The binder covers a largely helical surface of its target, a carboxymuconolactone decarboxylase-like domain-containing protein. Nonpolar and aromatic side chains form much of this surface, with charged residues and a loop alongside them. All effects on binding are derived from computed structures, and neither the structures nor the outcomes have been measured.

Target sequence: MPFIKVINENEAEGELRKVYEQIGSARGKLSNIMKIHSLMPDTMIKHLELYLSIMFSKTKLSRQEKEILAVVVSKNNNCDYCINHHAEALNYYWKNKVRLDNFISTLDDDSFSDKFRLTIKHALKLTTNPSTVKKDDIDELINAGYTDEDILGINLIISYFNFVNRIALGLGVEFSEDEVKGYKY

Starting binder sequence: MLTIEQRQLVNFLILVFKYIDPDIEEKAKKVKESDDAEALNELLEEIIEEGDESDDDNFPILSHFIREFMSNGNSEDSLSDMIAFFDRM

The binder's helix 1 lies against the target's Ile23, Leu48 and Leu52. Its helix 4 and the preceding loop meet the target's Arg63, Tyr92 and Tyr93, while helix 5 and the tail reach from the target's Arg27 to Met34 and Tyr51. Each mutant carries substitutions in the binder and is compared with the working design, the best so far, which is initially the starting sequence.

## Mutant 1: I61D

Ile61, in helix 4, packs against the target's Tyr92 and Tyr93. With aspartate there, predicted affinity is essentially unchanged. Asp61 keeps only Tyr93, to which it now also hydrogen bonds, and the binder shifts on the target. New polar contacts may offset the lost packing.

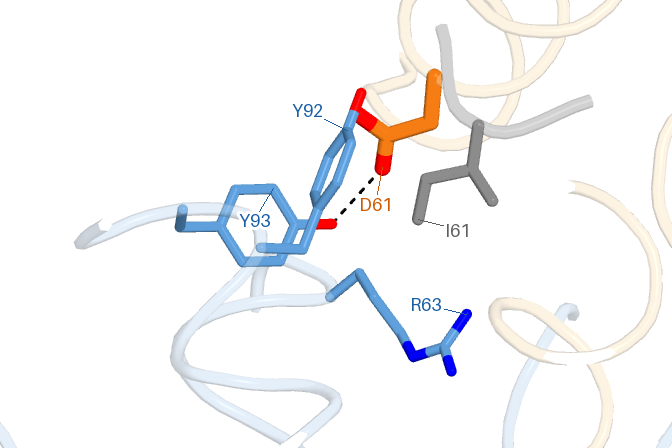
I61D near the target's Arg63, Tyr92 and Tyr93, with the old side chain in gray, the new one in orange and target residues in blue. These views use one predicted model apiece and draw its polar contacts as dashes; the text goes by what most predictions agree on, which may be fewer bonds.

## Mutant 2: N11E and I61L

Asn11, in helix 1, only grazes the target's Glu21 and Gln22, and Ile61 rests on the two tyrosines. The mutant scores level with the working design. Glu11 stays marginal and Leu61 retains both tyrosines, as is reasonable for a side chain of the same size and polarity as isoleucine.

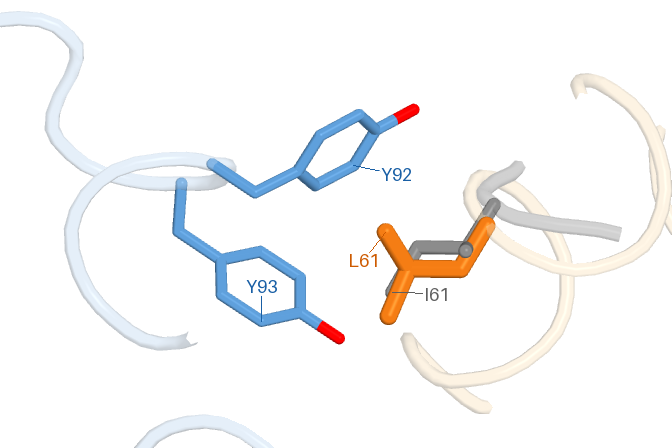
I61L with the target's Tyr92 and Tyr93.

## Mutant 3: R88P

Arg88, in the tail, lies against the target's His85, Glu179 and Tyr183, and its backbone hydrogen bonds to Tyr51. The calculation is indifferent to proline here. Pro88 turns to the target's Met34, Leu48 and Tyr51, with a backbone hydrogen bond to Ser31. The tail seems able to trade one set of partners for another.

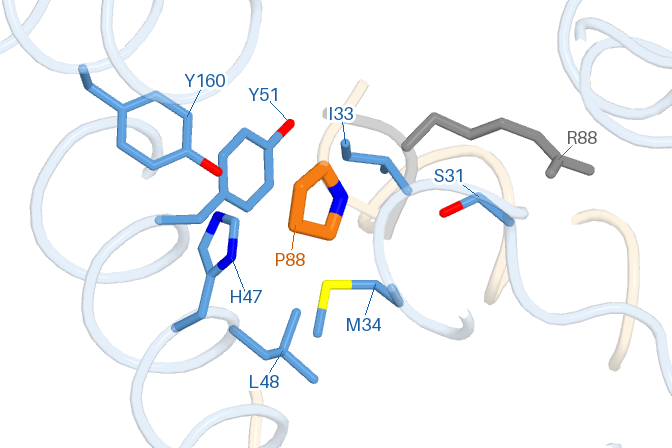
R88P among the target's Ser31, Ile33, Met34, His47, Leu48, Tyr51 and Tyr160.

## Mutant 4: D55E and F86M

The loop residue Asp55 forms a salt bridge with the target's Lys58, and Phe86 in helix 5 touches the target's Phe56. Predicted affinity holds steady. Glu55 has no lasting partner, while Met86 still reaches Phe56. The salt bridge appears dispensable, and a flexible nonpolar chain can apparently stand in for the ring.

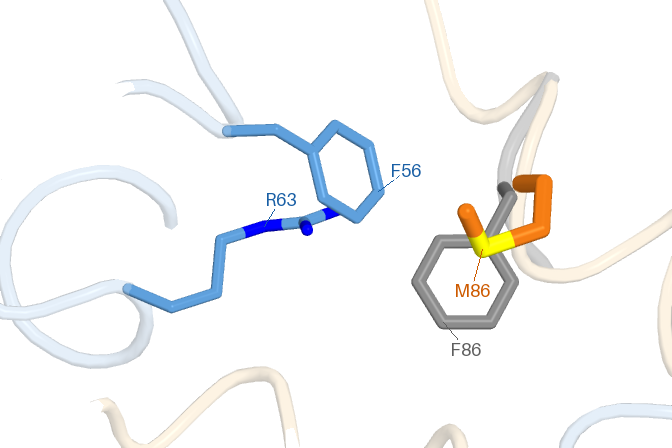
F86M beside the target's Phe56 and Arg63.

## Mutant 5: A84E

Ala84, in helix 5, makes only faint contact with the target's Lys29 and Gly182. The glutamate mutant is a comparable predicted binder. Glu84 merely brushes the target's Asp178 and Glu179, acidic neighbors that probably offer another carboxylate little.

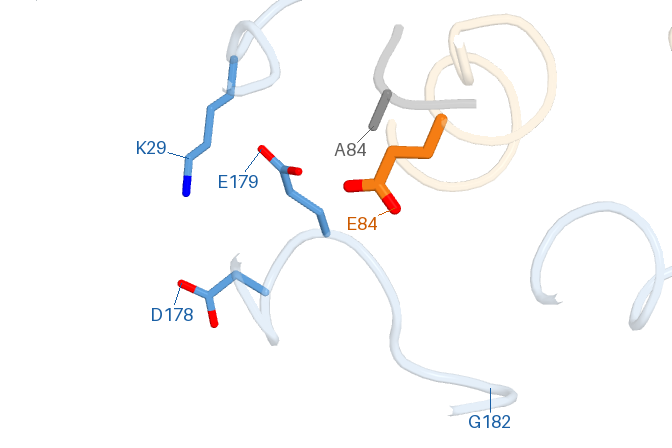
A84E near the target's Lys29, Asp178, Glu179 and Gly182.

## Mutant 6: Y19R and D57P

Tyr19, in helix 1, covers the target's Glu49, Leu52 and Ser53. The loop residue Asp57 hydrogen bonds to the backbone of the target's Arg63 and Gln64, and through its own backbone to Tyr93. This pair is strongly disfavored by the calculation.

Arg19 keeps Leu52 and Ser53, but Pro57 touches only Ser62, and the binder's neighboring Asn58 loses Arg63. Proline has neither a carboxylate to accept hydrogen bonds nor a backbone NH to donate one. The broken network is a likely cause, although the arginine may contribute.

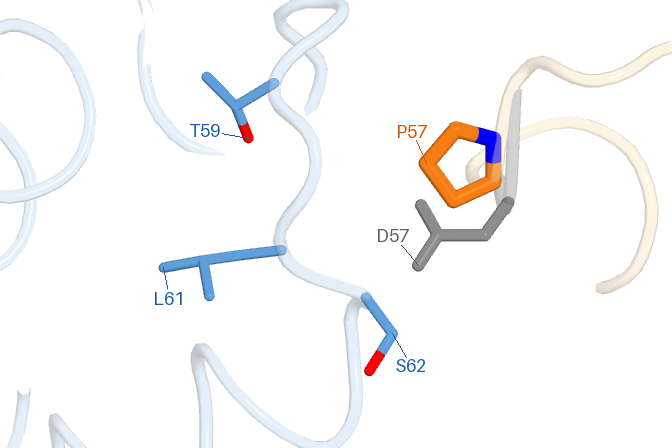
D57P by the target's Thr59, Leu61 and Ser62, with the old binder laid onto the new pose.

## Mutant 7: N11Y and M89F

Asn11 is at the fringe of the interface, whereas the terminal Met89 nestles among the target's Ile33, Met34, His47, Tyr51 and Tyr160. The mutant scores about the same as the working design. Tyr11 packs against the target's Gln22 and Ile23, and Phe89 gains His37 and Leu48 while losing Tyr160. Helix 1 also sheds some contacts, which may cancel the gains.

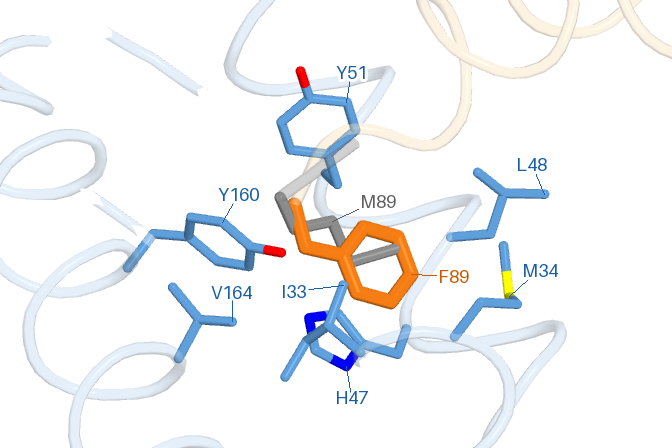
M89F among the target's Ile33, Met34, His47, Leu48, Tyr51, Tyr160 and Val164.

## Mutant 8: I61V

Valine shortens Ile61, which spans the target's Tyr92 and Tyr93, by one carbon. The calculation shows no real preference. Val61 reaches only Tyr93, and the binder shifts again. Since aspartate, leucine and valine are all tolerated, this position seems to demand no particular side chain.

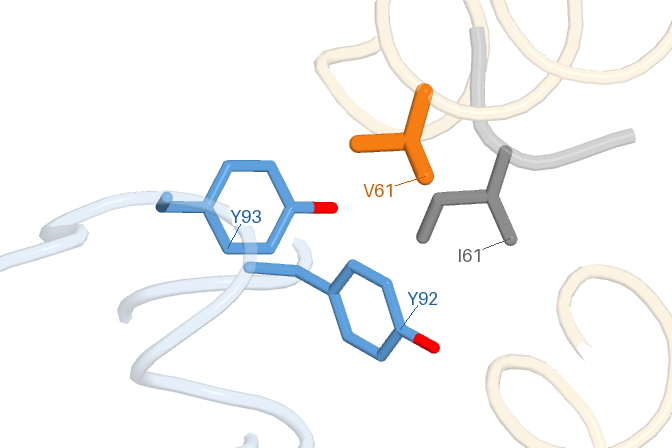
I61V against the target's Tyr92 and Tyr93.

## Mutant 9: Q8T

Gln8, in helix 1, leans on Gly24 in the target's loop. Threonine is expected to leave affinity much as it is. Thr8 makes the same contact, so the length of glutamine is probably unnecessary.

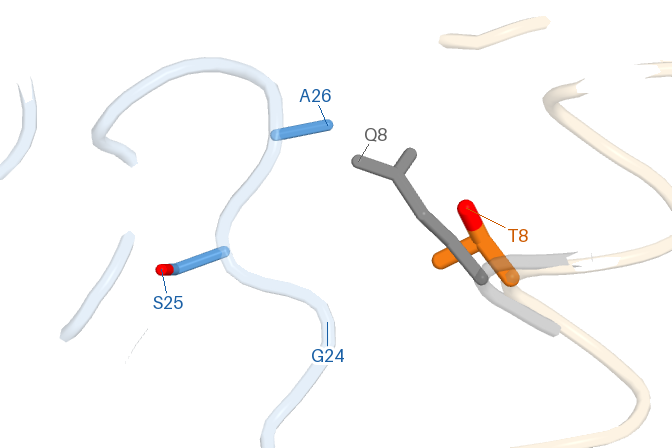
Q8T next to the target's Gly24, Ser25 and Ala26.

## Mutant 10: D77Q

Asp77, in helix 5, scarcely reaches the target's Lys29. Removing its charge has no appreciable effect on predicted affinity. Gln77 finds no stable partner, suggesting that the original pairing is too loose to matter.

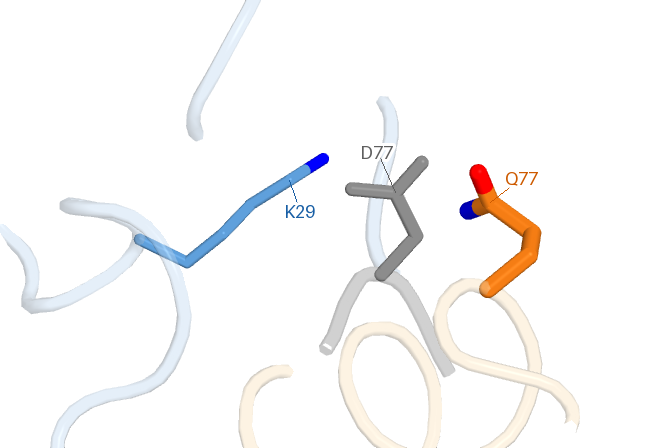
D77Q near the target's Lys29.

## Mutant 11: Y19F and M89P

Tyr19 lies over the target's Glu49, Leu52 and Ser53, and Met89 occupies the pocket around the target's Met34 and Tyr51. This mutant is a better predicted binder and becomes the working design, carrying both substitutions forward.

Phe19 keeps the same partners without a hydroxyl. Pro89 retains Ile33, Met34, Tyr51 and Tyr160, and the binder's Val16 now meets the target's Leu52. A less polar ring may suit that leucine, and proline may steady the tail, but neither substitution is tested alone.

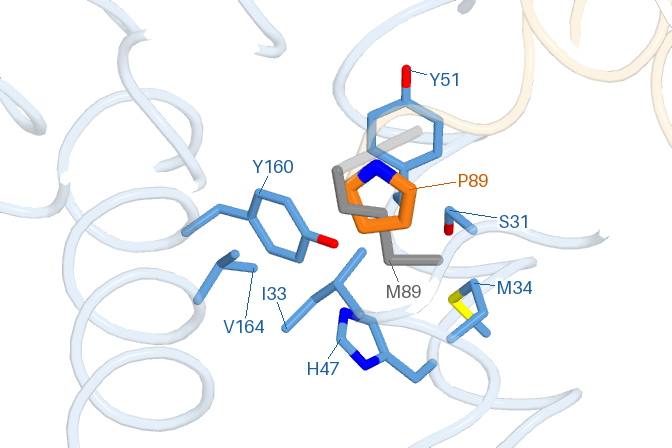
M89P among the target's Ser31, Ile33, Met34, His47, Tyr51, Tyr160 and Val164.

## Mutant 12: K18A

In the working design, Lys18 of helix 1 forms a salt bridge with the target's Glu49. The alanine mutant scores on a par with it. Ala18 makes no steady contact, so the bridge seems to add little, as is common where water competes for both charges.

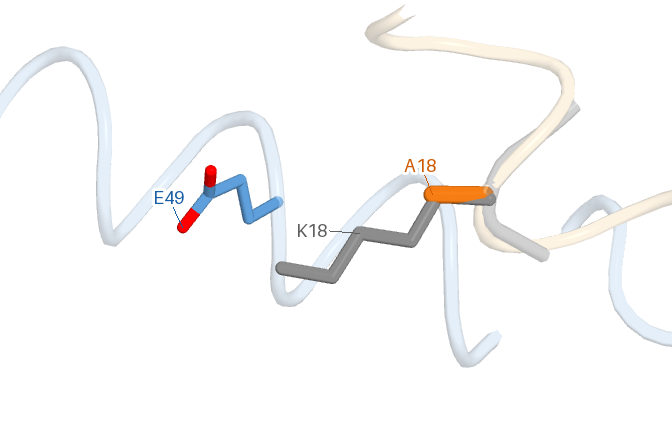
K18A opposite the target's Glu49.

## Mutant 13: E5D and V16A

Both positions are in helix 1, where Glu5 has no regular partner and Val16 packs against the target's Leu52. Predicted affinity decreases. Asp5 gains a salt bridge to the target's Arg27, but Ala16 hardly reaches Leu52. Lost nonpolar packing is a plausible explanation, though the tail also rearranges and the two substitutions cannot be separated.

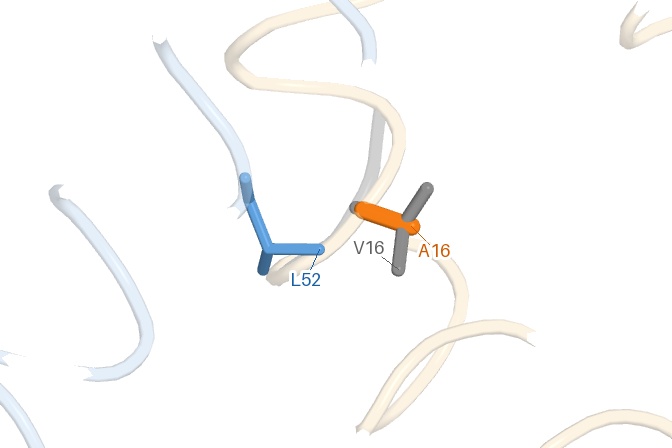
V16A beside the target's Leu52.

## Mutant 14: F85E and P89Y

Phe85, in helix 5, lies against the target's Arg63 and hydrogen bonds to it through the backbone, while Pro89 sits in the Met34 and Tyr51 pocket. The mutant scores far below the working design.

Glu85 is left with only glancing contact with the target's Arg63 and Tyr183. Tyr89 keeps the proline's partners and adds Val164 and a backbone hydrogen bond to His86. Since mutant 7 tolerates a ring at position 89, suspicion falls on the loss of Phe85, although a cost from the tyrosine cannot be excluded.

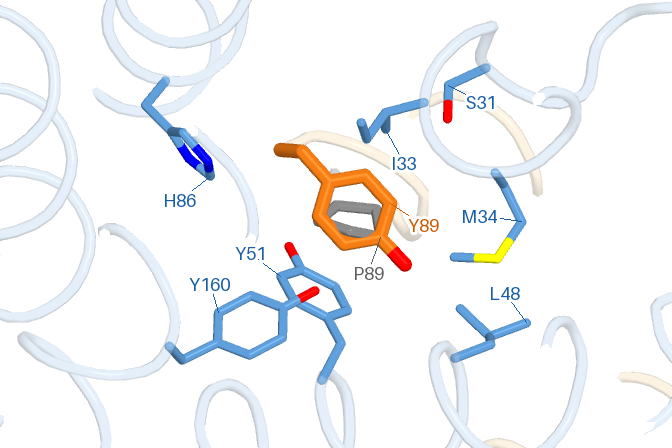
P89Y among the target's Ser31, Ile33, Met34, Leu48, Tyr51, His86 and Tyr160.

## Mutant 15: A84F

Ala84 now just skims the target's Glu179 and Gly182. Phenylalanine is favored by the calculation, and this mutant becomes the working design.

Phe84 packs against the target's Lys29, Leu30 and Ser31 on one hand and Asp178 and Glu179 on the other. The binder's Phe85 moves from Arg63 to the target's Ala89, and Val16 gains the target's Phe56. As the only substitution, A84F accounts for the improvement. A broad, uncharged ring probably fills space that alanine leaves empty and that glutamate, in mutant 5, fails to engage.

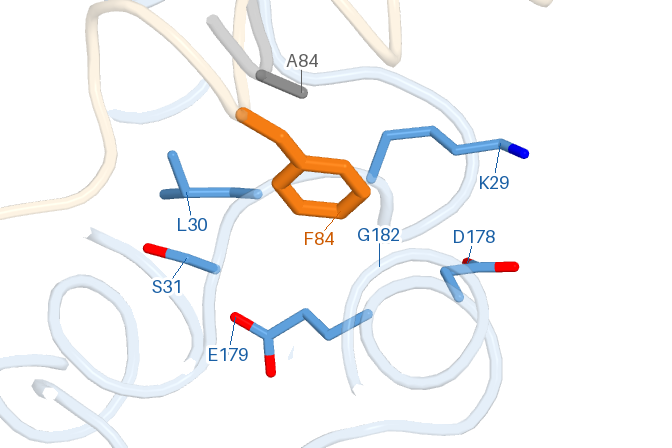
A84F amid the target's Lys29, Leu30, Ser31, Asp178, Glu179 and Gly182.

## Mutant 16: E76R

Glu76, in helix 5, forms a salt bridge with the target's Arg27. Reversing the charge leaves predicted affinity about where it is. Arg76 still packs against Arg27, despite bringing like charges together. The contacts do not explain this tolerance.

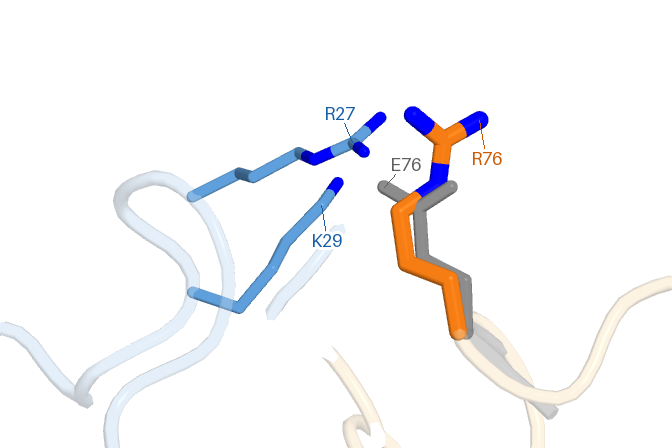
E76R near the target's Arg27 and Lys29.

## What the target wants from a binder

The best design overall is mutant 15, which carries Y19F, A84F and M89P. It scores far above the starting design, and its interface is predicted with confidence.

Final binder sequence: MLTIEQRQLVNFLILVFKFIDPDIEEKAKKVKESDDAEALNELLEEIIEEGDESDDDNFPILSHFIREFMSNGNSEDSLSDMIFFFDRP

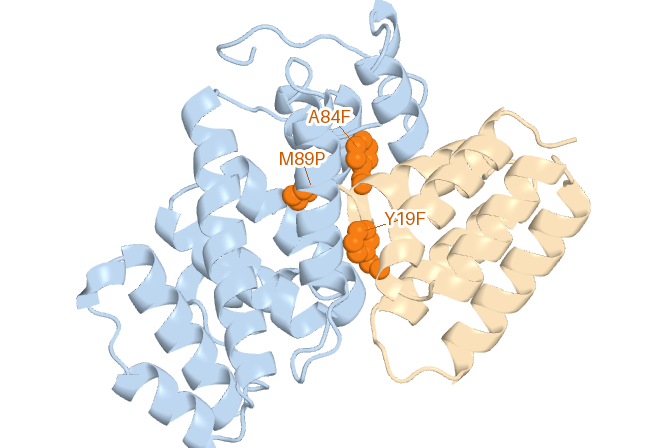
The whole final complex, with the target in pale blue, the binder in pale orange and side chains that differ from the start as orange spheres.

The predictions favor nonpolar coverage of the target's Leu52 and Phe56, supplied by the binder's Leu15, Val16, Phe19, Ile20 and Phe86. They favor a large aromatic side chain at binder position 84, beside the target's Lys29 to Ser31, and this is the one gain traced to a single substitution. At position 89, the best design places proline in the target's Met34 and Tyr51 pocket, though methionine and phenylalanine also fit.

The calculation also favors keeping the binder's Phe85, along with Asp57 and Asn58, which hydrogen bond around the target's Arg63. The changes to avoid are those found in the poorer predicted binders: Y19R with D57P, E5D with V16A, and F85E with P89Y. Within these pairs, the likeliest liabilities are proline at 57, a smaller side chain at 16 and a charge at 85.

Binder positions 8, 11, 61, 77 and 88 tolerate the substitutions tried, and the salt bridges from positions 18, 55 and 76 appear expendable. For this target, the predictions favor well-filled nonpolar contacts and an intact hydrogen-bond network over additional charge pairs.